Q: What is the target, and where does the binder sit?

A: It is an acetyltransferase, or possibly one domain of it, from a Verrucomicrobiota bacterium. A 76-residue minibinder lays two helices across target loops rich in hydrophobic residues and glycine. Every structure and binding outcome here is computed, not measured.

Q: The target sequence is: MLCPGISISVDITIGDFSMIGPNTTIGHDVSIGEWNTLCAQCDLTGHVVVGDSVFMGSRVSVIPSKKIGNKSIVGAGALVVSNVPEGCTVAGNPARVI

The starting binder is: SSSRAKRRAIKAEFQEAWSEMMAKMESKLEEIEASGSSPDQEEKELKLFYKFAKVSRKIKKKAKKKLKKVEEEEQS

The two are predicted to dock like this:
Amino acid sequence: MLCPGISISVDITIGDFSMIGPNTTIGHDVSIGEWNTLCAQCDLTGHVVVGDSVFMGSRVSVIPSKKIGNKSIVGAGALVVSNVPEGCTVAGNPARVI
Amino acid sequence: SSSRAKRRAIKAEFQEAWSEMMAKMESKLEEIEASGSSPDQEEKELKLFYKFAKVSRKIKKKAKKKLKKVEEEEQS
Repeated sequence: MLCPGISISVDITIGDFSMIGPNTTIGHDVSIGEWNTLCAQCDLTGHVVVGDSVFMGSRVSVIPSKKIGNKSIVGAGALVVSNVPEGCTVAGNPARVI
Repeated sequence: SSSRAKRRAIKAEFQEAWSEMMAKMESKLEEIEASGSSPDQEEKELKLFYKFAKVSRKIKKKAKKKLKKVEEEEQS
């Protein structure tokens, strides 16, 4: 499900039951799995891979080519500059495991 | 096709529940932002984030339970 104000580039994949909040930008070649929740105003840049069952807070930014592991939680306002391991919670700018 | 219709209805219910959650979260976030800037604002936003992370998990669990029931009916 895609809310209003979402900007989507080319070659995007979004899995079933993934919910993307308003005003989120999705870069080229981004892959989003199933059962994800992305809140509002996120910025997923080129070649970002989001796994399954991720909860991503509002105003999260992910730099190119990073992978967000299954069942991870990304705190609101985080700047993700490294891959997020499966099942981890990260937060902050730059994001760190907490 | 009957199973497809049931899955579609479950998905629609899930989407509605998610949309309600998001509207509530946005409203509460606006309240926090309106009360002014401070280190207190970041703490309030983090607490809100964890609250709605839990709500999201409950909504997903309910939908997954219903989908499992549909799958079981297909096998009987």

How do they meet?

A: On binder helix 1, K11 forms a salt bridge with target D16, while F14 and W18 lie against target M19 and its surroundings. On helix 2, F49 and A53 meet target F55, S56 hydrogen-bonds to target T37, and K60, A63, K64 and L67 surround target W35. This is the first incumbent, the design each mutant is built from and compared with.

Q: What does K11->W/F14->W/M25->W/F49->M do?

A: It is expected to reduce affinity greatly. W25 gains a hydrogen bond to target S58, but W11 gives up the salt bridge, and M49 loses target G57 and V74. Those losses may outweigh the added aromatic surface.

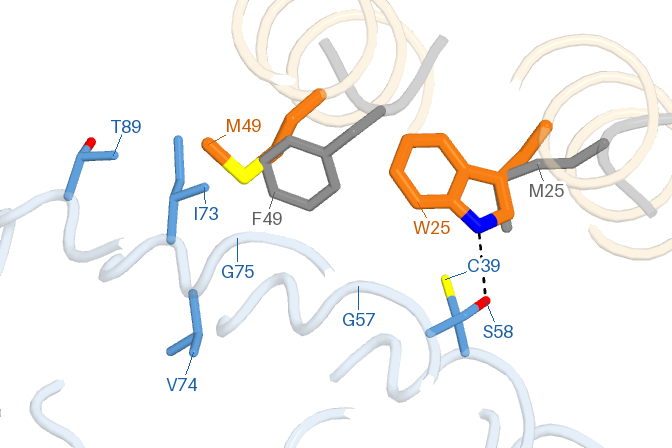
F49->M and M25->W near target C39, S58 and I73, with old side chains gray, new ones orange and target residues blue. Dashes in these pictures mark polar contacts in a single prediction; a bond that most other predictions lack is treated as absent in the text.

Q: And M25->F/E45->S/F49->E/L67->W?

A: A far weaker binder is expected. E49 hydrogen-bonds to the backbone of target S58 but leaves target F55 and I73, and W67 loses target W35. A carboxylate probably suits the hydrophobic patch poorly.

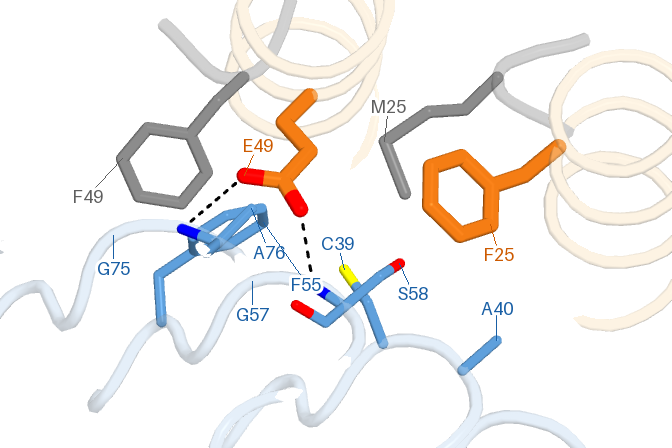
F49->E and M25->F beside target C39, F55 and S58.

Q: How does F14->M/W18->Y/Y50->S fare?

A: It is expected to reduce affinity. M14 keeps the same partners, while Y18 trades target C3 and I20 for backbone hydrogen bonds to target G21 and L38. S50 loses the tyrosine's faint contacts. The new bonds apparently do not compensate.

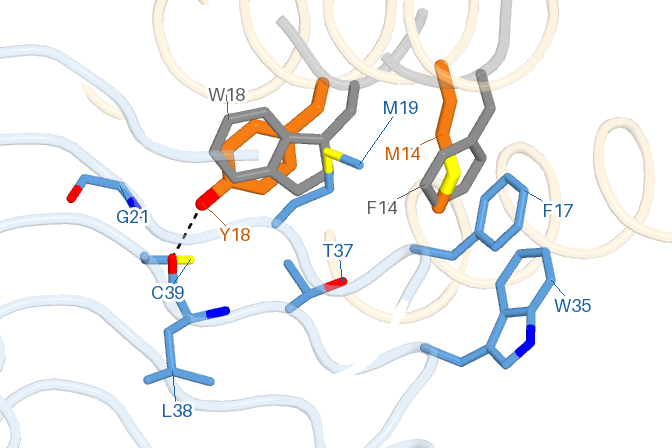
W18->Y and F14->M with target M19, G21 and L38.

Q: What about F14->K/Q15->N/F49->L?

A: This mutant is expected to be a much weaker binder. Positions 14 and 15 both lose target M19, although K14 hydrogen-bonds to the backbone of target F17. L49 keeps part of the phenylalanine's footprint. Uncovering the methionine is a plausible cost.

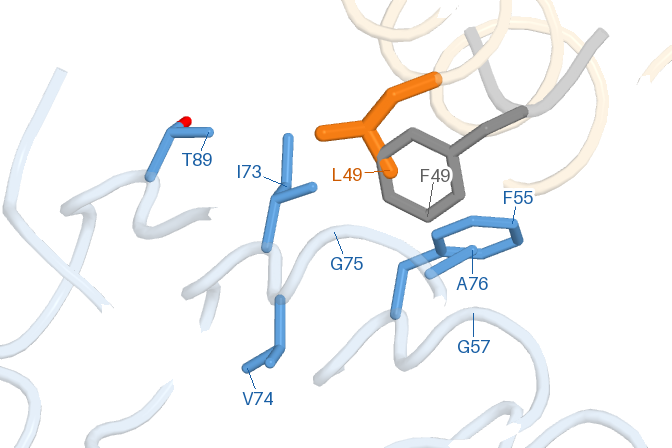
F49->L against target F55, I73 and G75.

Q: And Y50->N/L67->F?

A: The pair is expected to reduce affinity sharply. In the incumbent, Y50 grazes target T89 and I98, and L67 rests on target F17 and W35. The mutant cannot be placed reliably, so contacts offer no explanation.

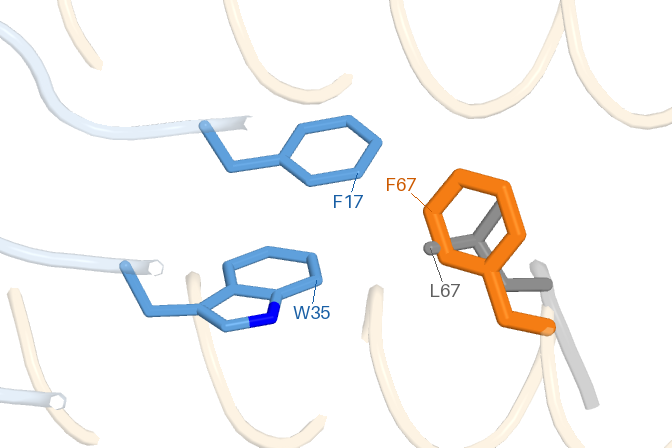
L67->F near target F17 and W35.

Q: What follows from K11->Y/A53->F/S56->Q/L67->I?

A: A much weaker binder is expected. Y11 exchanges the salt bridge for contact with target M19, and I67 loses target W35. Q56 retains its hydrogen bond. F53 reaches target I73 while F49 loses it, which suggests crowding.

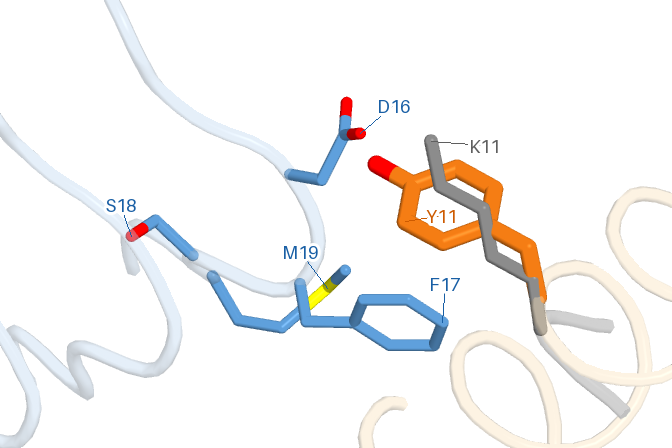
K11->Y beside target D16, F17 and M19.

Q: What does Q15->M/K60->N do?

A: It is expected to enhance affinity, and this mutant becomes the incumbent. M15 still meets target M1 and M19, and N60 preserves the hydrogen bond to the backbone of target W35. Methionine may suit its nonpolar partners better than glutamine, but neither mutation is tested alone. Nearby, Y50 and A53 take over target I73 from F49.

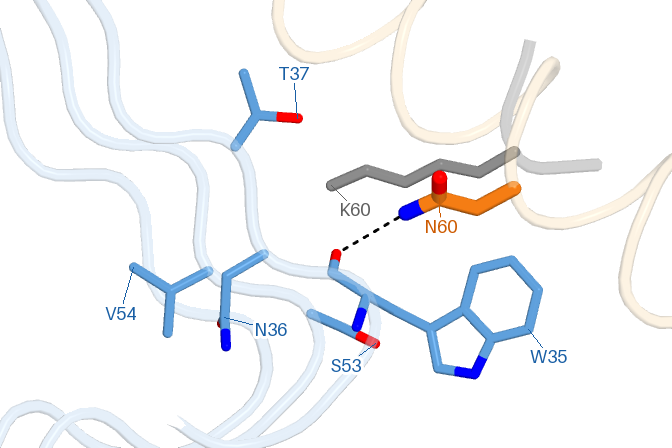
K60->N with target W35, N36 and T37.

Q: How about F49->L/F52->Y/A63->T?

A: A stronger binder is expected, so all three carry forward. L49 stays on target F55 and shifts from target C39, G57 and A76 to I73 and G75. T63 adds target F17 to its contact with target W35, while position 52 still only brushes target F55. S56 also regains its hydrogen bond to target T37. Since L49 appeared in an earlier losing mutant, its surroundings probably matter.

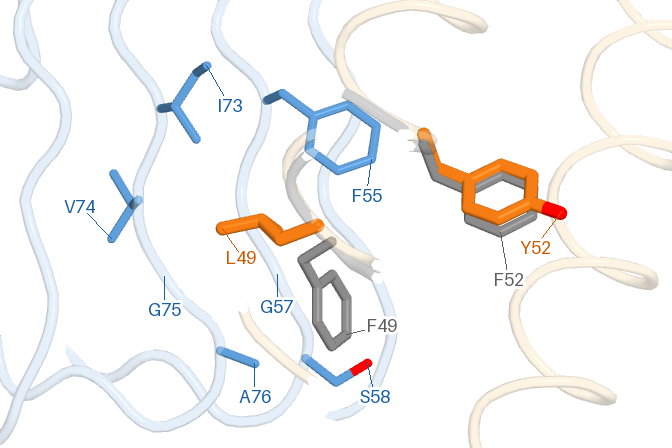
F49->L and F52->Y around target F55, I73 and G75.

Q: And F14->S/Y50->N/K64->R?

A: These are expected to reduce affinity greatly. S14 keeps only a trace of contact with target M19, N50 leaves target I73 and T89, and K11 loses its salt bridge. A new hydrogen bond from R64 to target S53 seems insufficient compensation.

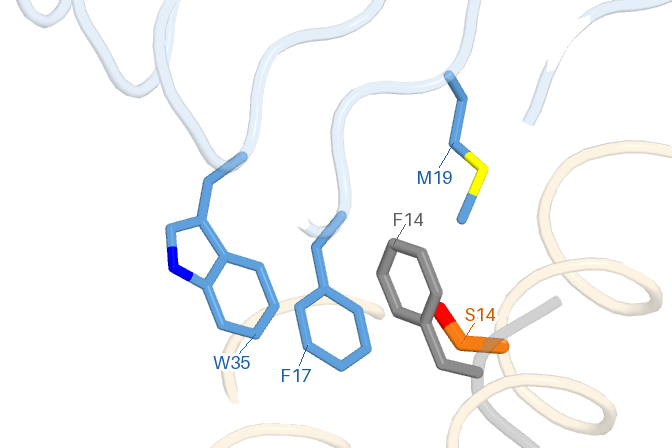
F14->S facing target F17, M19 and W35.

Q: What happens with Y52->N/A53->Q/K64->F?

A: It is expected to be a far weaker binder. The mutated positions keep their partners, so local contacts explain little. The cost may be indirect: K11 loses its salt bridge, F14 leaves target W35, and W18 loses a hydrogen bond to target T37.

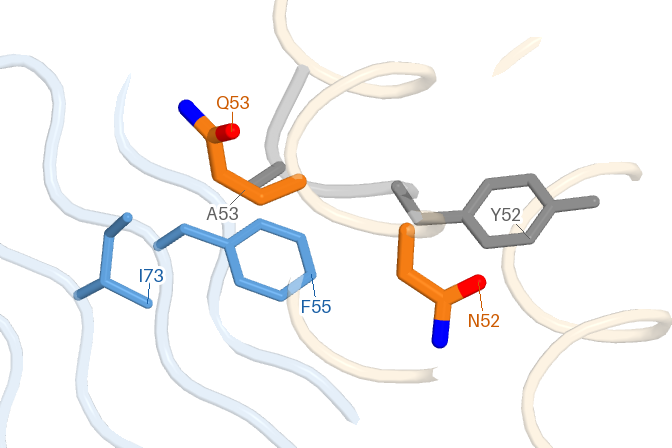
A53->Q and Y52->N beside target F55 and I73.

Q: What about F14->T/W18->H/M25->H/L49->A?

A: This set is expected to enhance affinity and gives the new incumbent. T14 retains only target M19, H18 touches target M19 and T37 without the tryptophan's hydrogen bond, and A49 hardly reaches the target. However, H25 moves from target F55 to C39, G57 and S58, while binder M21 gains target F55 and M22 gains target M19 and G21. Smaller side chains may let the middle of helix 1 settle closer.

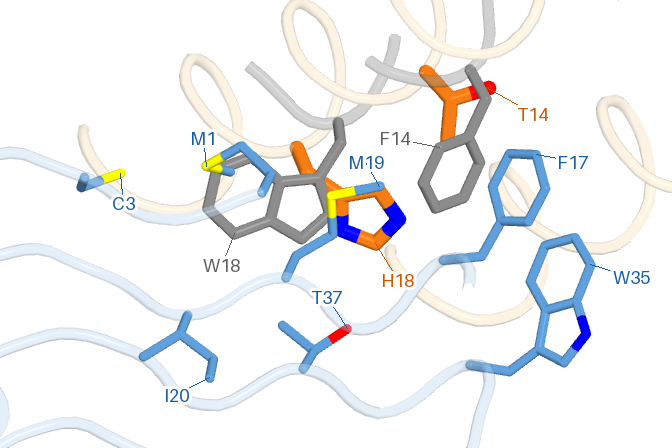
W18->H and F14->T near target F17, M19 and T37.

Q: How does E26->S/E30->Y/E42->Q/K64->Y compare?

A: A weaker binder is expected. E26 had a hydrogen bond to target S58 and a salt bridge to target R59, and E42 paired with target R96. Their neutral replacements lose these, the likely cost. Y30 makes only glancing contacts, and Y64 stays on target W35.

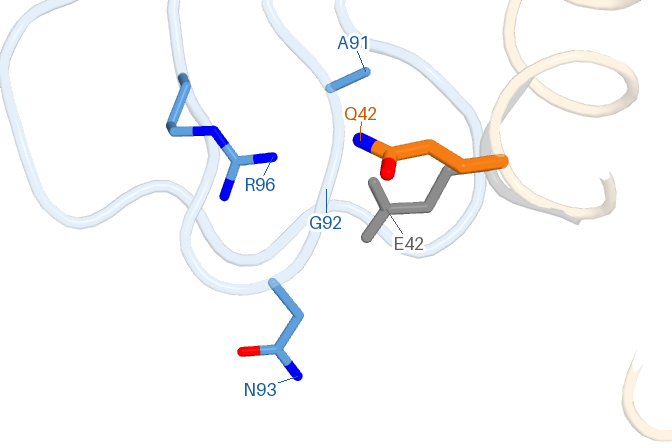
E42->Q beside target G92 and R96.

Q: And H18->F/S56->A/K64->R?

A: It is expected to reduce affinity. F18 and R64 keep the same partners, but A56 lacks the hydroxyl that bonded to target T37 and simply rests against target T37 and F55. That loss may contribute, as may the disappearance of K11's salt bridge.

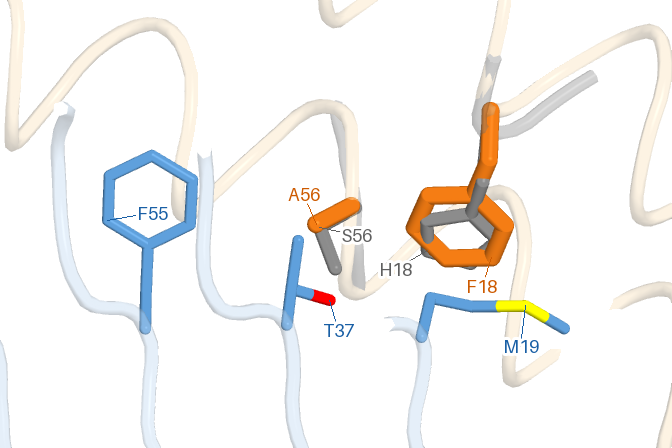
H18->F and S56->A with target M19, T37 and F55.

Q: What does M21->L/E30->M do?

A: Affinity is expected to stay about the same, and the incumbent stands. L21 touches target F55 more lightly than methionine did, and position 30 still just skims target R59. Both positions appear to have some tolerance.

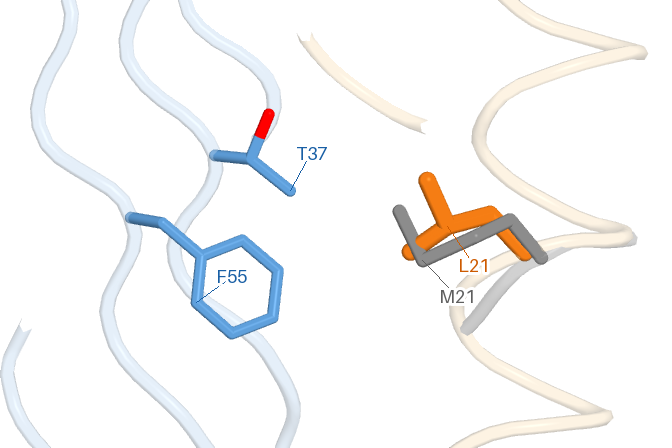
M21->L near target T37 and F55.

Q: What about T14->V/L29->V/L46->E/S56->K?

A: This is expected to be a much weaker binder. K56 hydrogen-bonds to the backbone of target W35 instead of target T37, V14 shifts from target M19 to F17, and V29 loses target A76. E46 puts a charge against nonpolar target A91 and I98. Any of these could contribute.

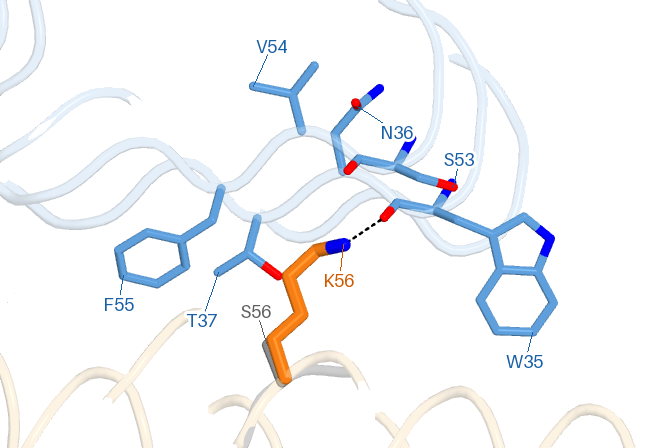
S56->K among target W35, T37 and F55.

Q: And H25->K/E42->H/Y50->L?

A: The combination is expected to reduce affinity. K25 hydrogen-bonds to target S58 but leaves target G57, H42 loses the salt bridge to target R96, and L50 keeps target I73 without reaching target T89. Lost charge pairing and thinner packing are plausible causes.

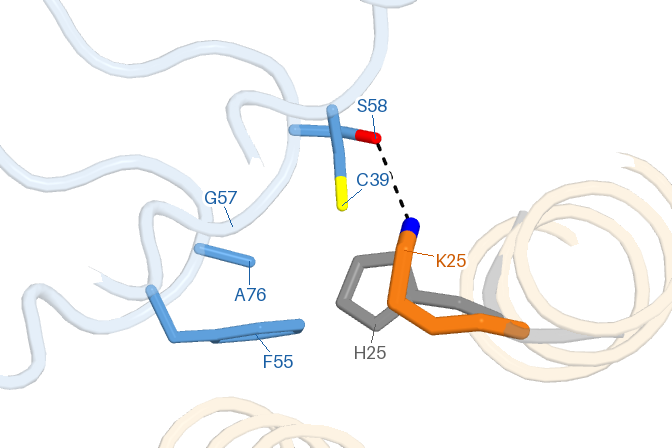
H25->K beside target C39, G57 and S58.

Q: Which design is best overall?

A: The incumbent carrying F14->T/Q15->M/W18->H/M25->H/F49->A/F52->Y/K60->N/A63->T. It is expected to be a far stronger binder than the start, and its interface is predicted with confidence.

Its sequence is: SSSRAKRRAIKAETMEAHSEMMAKHESKLEEIEASGSSPDQEEKELKLAYKYAKVSRKINKKTKKKLKKVEEEEQS

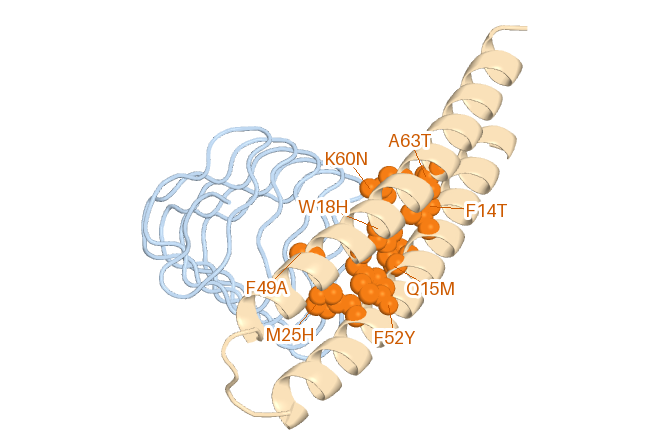
The final complex, with the target pale blue, the binder pale orange and side chains that differ from the start as orange spheres.

Q: What does this target want from a binder?

A: The predictions favor packing spread along both helices, though mutations came in groups, so individual preferences are inferences. On helix 1, they favor moderate size at T14, H18 and H25, with nonpolar M15 and M22 helping cover target M19. On helix 2, they favor small A49 and A53 near target F55, aromatic Y50 across target I73 and T89, and nonpolar L46 on target I98. N60, T63, K64 and L67 enclose target W35.

Among polar contacts, they favor a positive K11 for target D16, a small hydroxyl at S56 for target T37, acidic E26 and E33 for target R59, and acidic E42 for target R96.

They disfavor combinations that break those pairings, uncover target M19, replace Y50 or L67, or put a charge at binder positions 14, 46 or 49. Extra aromatic bulk is no dependable gain, and the predictions can favor a smaller side chain when its neighbors pick up new contacts.